A minibinder against a Planctomycetia RES domain-containing protein

The binder covers a surface made of a helix, neighbouring strands and several loops on the target, a RES domain-containing protein from Planctomycetia. The site mixes nonpolar side chains with a few charged ones. The starting binder is a 64-residue minibinder that meets it with strands and their connecting loops.

Target sequence: MSAGLPSIGQLKSRFTRLRQYATTFKETVFRSSTPKYANERDLSSGVGSKRQGGRWNPIGIRAVYASLTPEIALSETLAHFRYYGIPLQDAMPRTFVAMEANLQIVLDFREGVIRQRLQISLDRMLAIDWRKELLTGRVPMTQVIGQAAAESGLEGLVVPSAVTEGHNLLVFPENLIPGSRLLVMNADRLPD

Starting binder sequence: MKKKVTPVDDDLSSDDSPFFIAGESEDGDSVLAYHKKRKKYLEFDLETGKLVREYPEDEVEILE

Every structure and binding change here is computed from modelled interfaces, and none is measured. Each round makes one substitution in the reference, meaning the best design so far, and is compared with it.

In the first round, R38F may render the binder far less potent at binding the target. Binder Arg38 sits in a loop and forms a salt bridge with target Glu71. Phenylalanine has no charge to offer that carboxylate, and the variant cannot be placed reliably on the target. The lost pairing is the likely cause, and arginine stays.

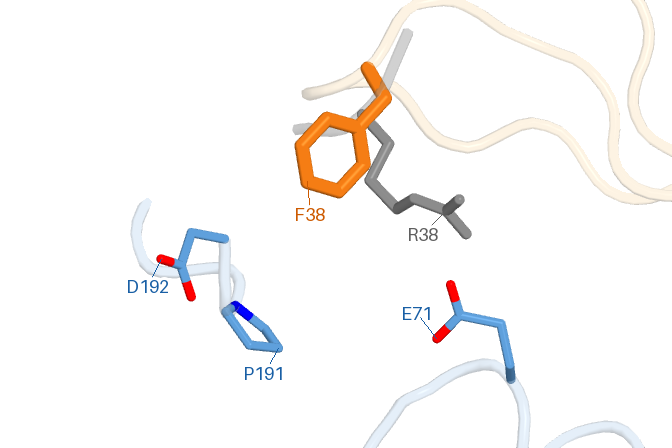
R38F beside target Glu71, Pro191 and Asp192, with the old side chain gray, the new one orange and target residues blue. Here and below, any dashes link polar atoms that lie close in one sampled model; the text counts only contacts that most of the models share.

The K50N mutant looks like a large step backward in predicted binding. Lysine and asparagine at this loop position both only graze target Ser75, Val163 and Thr164. Elsewhere, binder Val8 gains packing against target Leu88, and binder Pro18 against target Phe96. These contacts do not explain the drop.

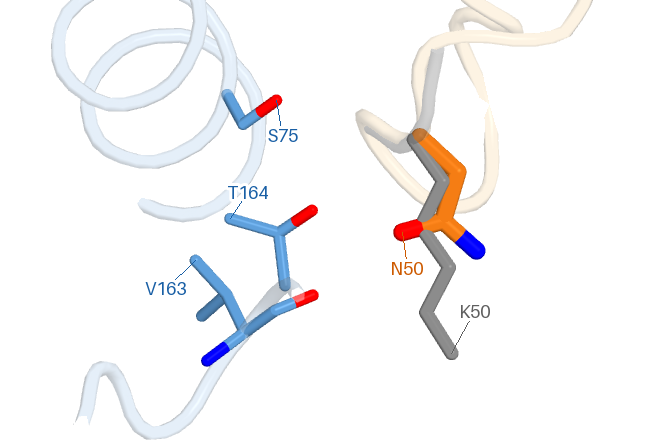
K50N with target Ser75, Val163 and Thr164.

With F19I, the binder is expected to bind more avidly than the reference. Position 19, on the second strand, rests against target Pro70, Leu74 and Phe96 with either side chain. Isoleucine is smaller, branched and well suited to strands, so it may fit this nonpolar patch more comfortably. Binder Asp16 also gains a hydrogen bond to the backbone of target Ala187, while binder Val31 leaves target Leu88. F19I is carried into the new reference.

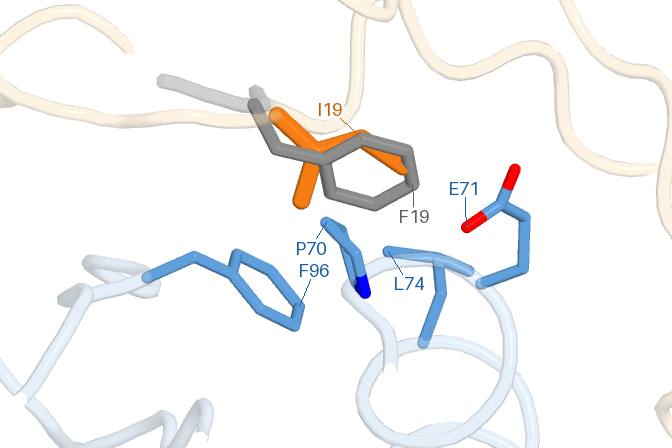
F19I with target Pro70, Glu71, Leu74 and Phe96.

The next round evaluates L51E, which hurts predicted binding. The binder's loop leucine only brushes target Glu71 and Ser75, whereas glutamate brings a negative charge close to Glu71. Repulsion plausibly outweighs the new packing of binder His35 against that same residue.

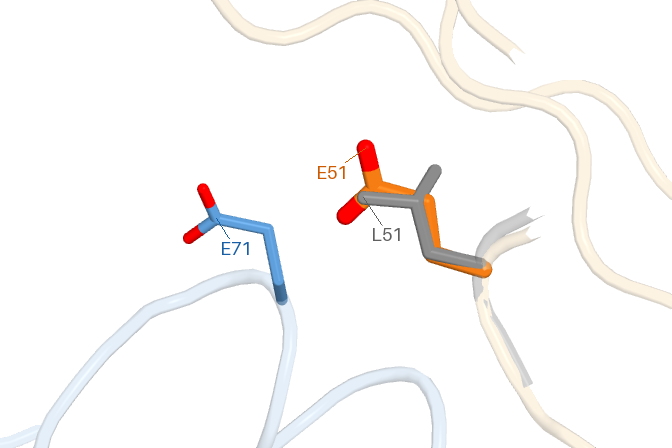
L51E with target Glu71.

P18G may leave the binder less potent than the reference. Pro18, in the loop before the second strand, nestles against target Phe30, Phe96 and Val97. Glycine keeps no lasting contact, although neighbouring binder Ser17 takes up packing on Phe96 and Val97. Removing the ring probably costs both nonpolar surface and loop stiffness.

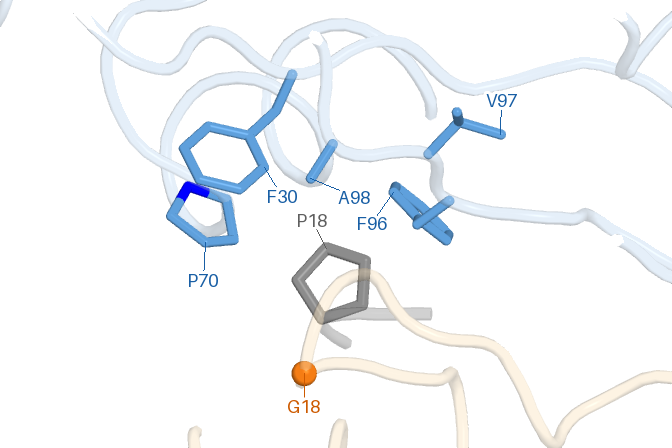
P18G with target Phe30, Pro70, Phe96, Val97 and Ala98.

The F20I mutant looks like a wash in the predictions. Position 20 lies between two interface residues on the second strand, but neither side chain holds a contact with the target, as fits the alternating pattern of a strand. Binder Lys37 loses its hydrogen bonds to the backbone of target Pro191 and Asp192 at no apparent cost. Phe20 is retained.

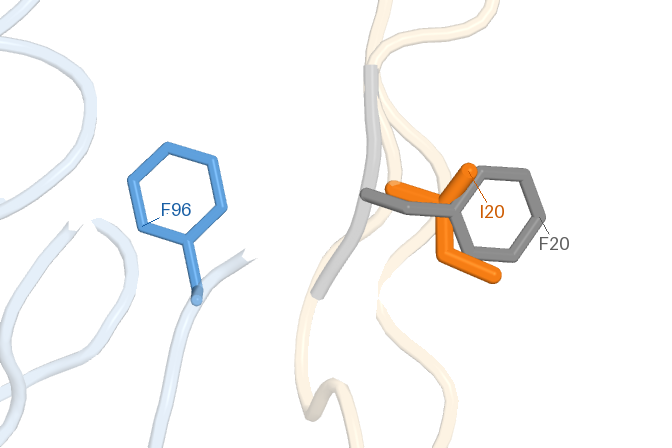
F20I with target Phe96.

The binder with V8M is predicted to bind about as avidly as the reference. Both side chains at this loop position lean on target Leu88 and Met92. Methionine preserves the nonpolar contact and its extra length reaches no new partner, so valine stays.

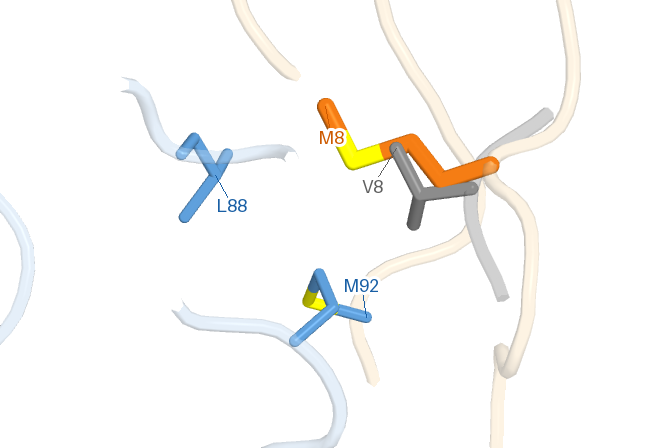
V8M with target Leu88 and Met92.

D9E neither helps nor hurts computed binding. The binder's loop aspartate skims target Met92 and Pro93, and glutamate skims only Met92. Lengthening an acid at the fringe of the interface seems to matter little, and the reference is unchanged.

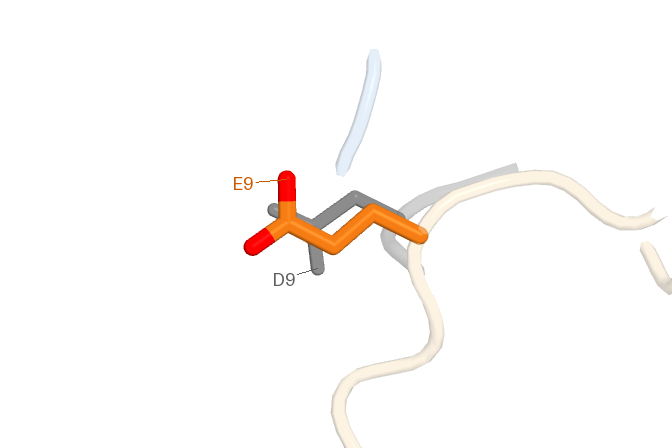
Close-up of D9E, with no target residue near enough to be drawn.

P18I may make the binder less potent against the target. Isoleucine keeps target Phe30 and Phe96, trades Val97 for Pro70 and adds a backbone hydrogen bond with Phe96. However, binder Asp16 loses target Asn186 and Ala187, and binder Ile21 loses Phe96. Since glycine also falls short here, proline's fixed backbone geometry may matter more than nonpolar bulk.

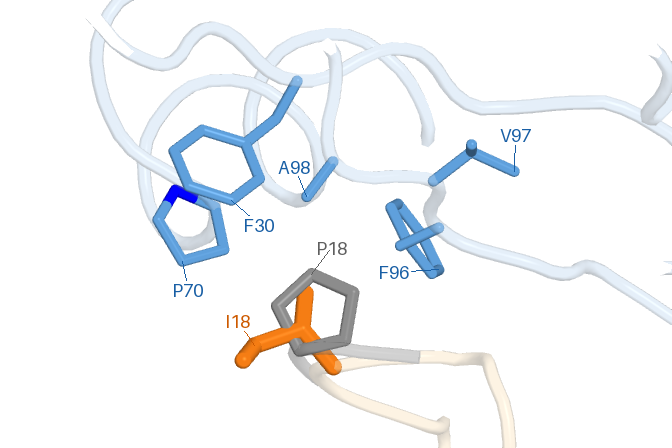
P18I with target Phe30, Pro70, Phe96, Val97 and Ala98.

In the predictions, the F44I mutant looks like a step backward. Binder Phe44, on the fourth strand, lies across target Glu71, Leu74 and Leu78 on the helix. Isoleucine keeps the leucines but loses Glu71, and the backbone of binder Glu47 no longer hydrogen-bonds to target Arg82. The broad ring probably covers this stretch of helix better.

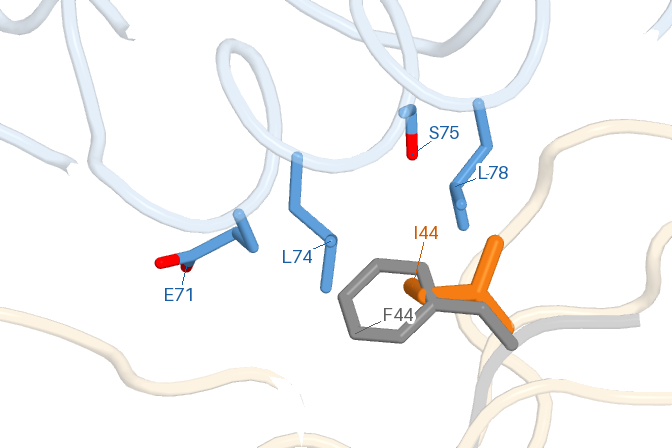
F44I with target Glu71, Leu74, Ser75 and Leu78.

With D16E, the binder is expected to bind about as avidly as the reference. The binder's loop aspartate touches target Asn186 and Ala187 and hydrogen-bonds to the Ala187 backbone. Glutamate only grazes the pair, which suggests that this hydrogen bond contributes little. Asp16 stays.

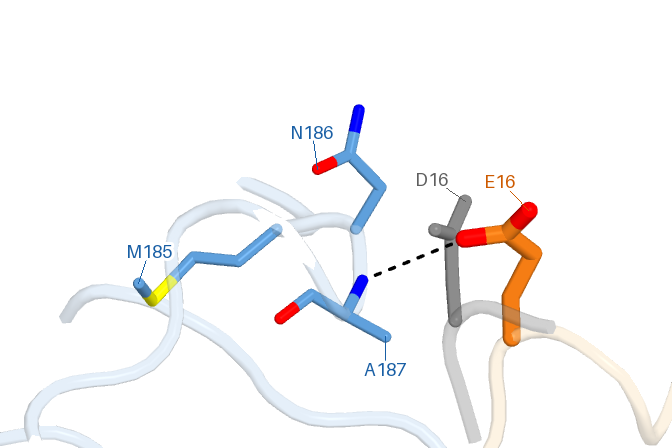
D16E with target Met185, Asn186 and Ala187.

The following round evaluates L51Q, which leaves predicted binding about where it is. Like leucine, glutamine makes only glancing contact with target Glu71 and Ser75. It resembles glutamate in shape but is neutral, supporting the inference that charge is the trouble with L51E. Leucine is kept.

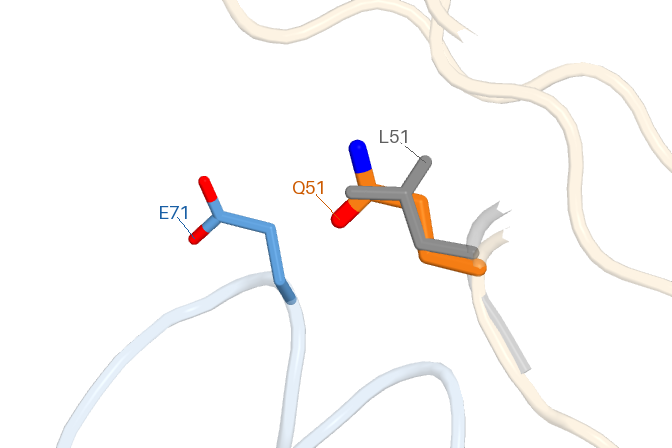
L51Q with target Glu71.

L46Y may leave the binder about as potent as the reference. Leu46, in a binder loop, hardly reaches target Leu78 and Arg82. Tyrosine hydrogen-bonds to the backbone of target Ile86, and its own backbone bonds to Arg82. Such bonds may do little more than replace bonds to water, and the substitution is not adopted.

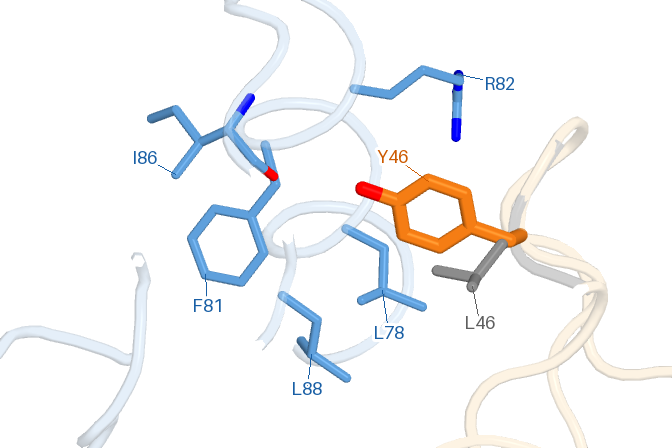
L46Y with target Leu78, Phe81, Arg82, Ile86 and Leu88.

The F44K mutant looks like a large step backward in modelled binding. Where phenylalanine covers target Glu71, Leu74 and Leu78, the lysine variant yields no trustworthy arrangement on the target. Despite the nearby acid, a charge against those leucines is probably costly, and it comes on top of losing the ring.

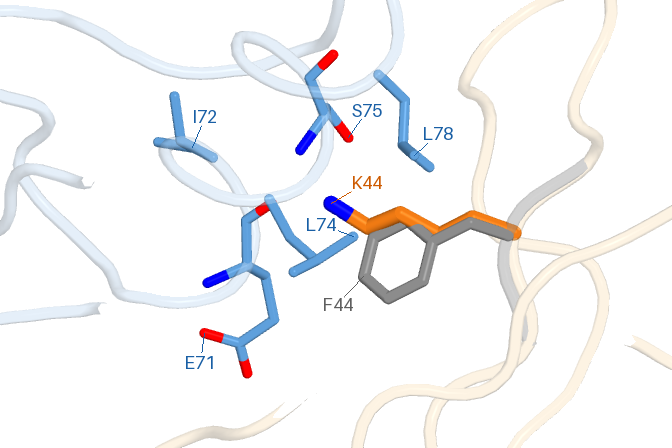
F44K laid onto the reference's pose, with target Glu71, Ile72, Leu74, Ser75 and Leu78.

The binder with L42Y is predicted to bind far less avidly than the reference. Leu42, on the fourth strand, sits against target Glu71, which tyrosine scarcely touches. Binder Ile19 also loses target Leu74. The larger ring may fit poorly and unsettle the neighbouring packing, though these modest changes do not fully explain the size of the drop.

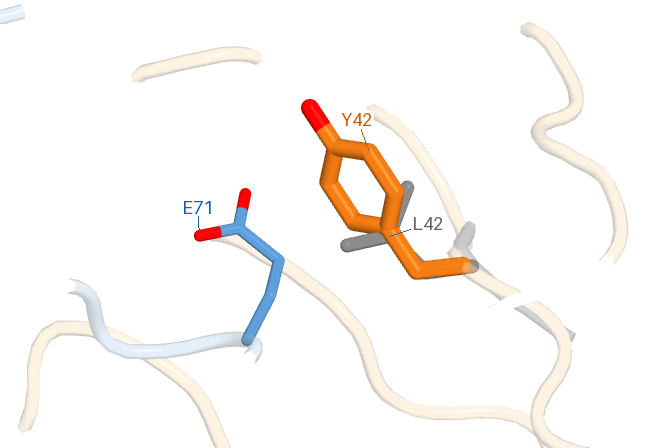
L42Y with target Glu71.

G49S helps predicted binding. Glycine in this binder loop offers only a backbone hydrogen bond to target Ser75. Serine keeps that bond, tucks against target Leu78 and Ala79, and hydrogen-bonds to Arg82 and the Ala79 backbone. A small hydroxyl side chain appears to fill space along the helix while finding polar partners. G49S joins F19I in the new reference.

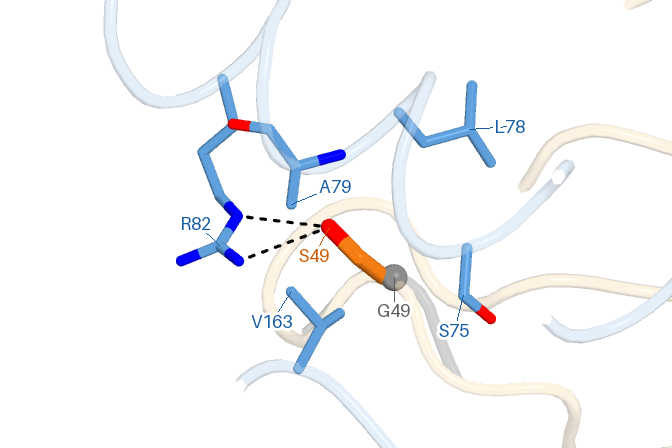
G49S with target Ser75, Leu78, Ala79, Arg82 and Val163.

D9P may leave the binder about equally potent. Aspartate here just brushes target Met92, and proline brushes Gln89 and Met92. As with D9E, the position seems too peripheral to matter much, and Asp9 is retained.

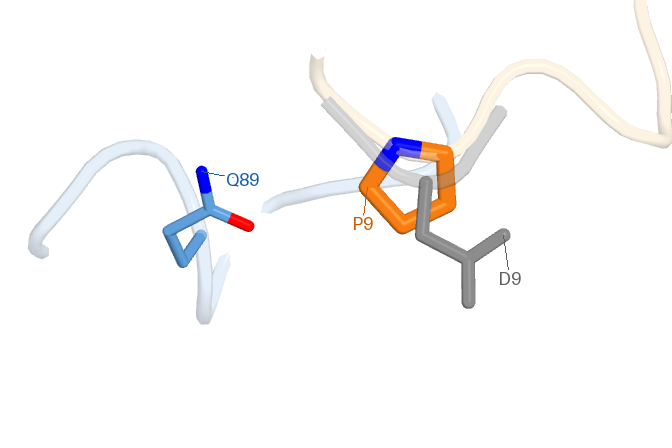
D9P with target Gln89.

The best design overall carries F19I and G49S. It has a confidently modelled interface and is predicted to bind far better than the starting binder.

Final binder sequence: MKKKVTPVDDDLSSDDSPIFIAGESEDGDSVLAYHKKRKKYLEFDLETSKLVREYPEDEVEILE

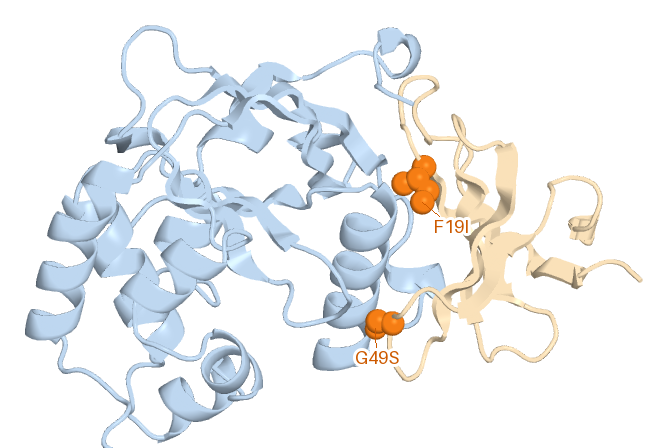
The final complex, with the target pale blue, the binder pale orange and the side chains that differ from the start as orange spheres.

Against this target, the predictions favor nonpolar cover over the helix and adjoining strands, with well-placed polar partners alongside. Binder position 19 does better with isoleucine than phenylalanine against target Pro70, Leu74 and Phe96, while position 44 does best with phenylalanine across target Glu71, Leu74 and Leu78. Proline is preferred at 18, against target Phe30, Phe96 and Val97. Beside target Glu71, the favored binder residues are arginine at 38 for the salt bridge and leucine at 42 for packing. Serine at 49 supplies a small hydrogen-bonding side chain for target Ala79 and Arg82, and lysine is preferred to asparagine at 50 for reasons that remain unclear.

The predictions disfavor removing the charge at binder position 38, placing an acid at 51 near target Glu71, putting a smaller or charged side chain at 44, and enlarging 42 to tyrosine. Binder positions 8, 9, 16, 20 and 46 tolerate the substitutions tried but show no predicted gain from them.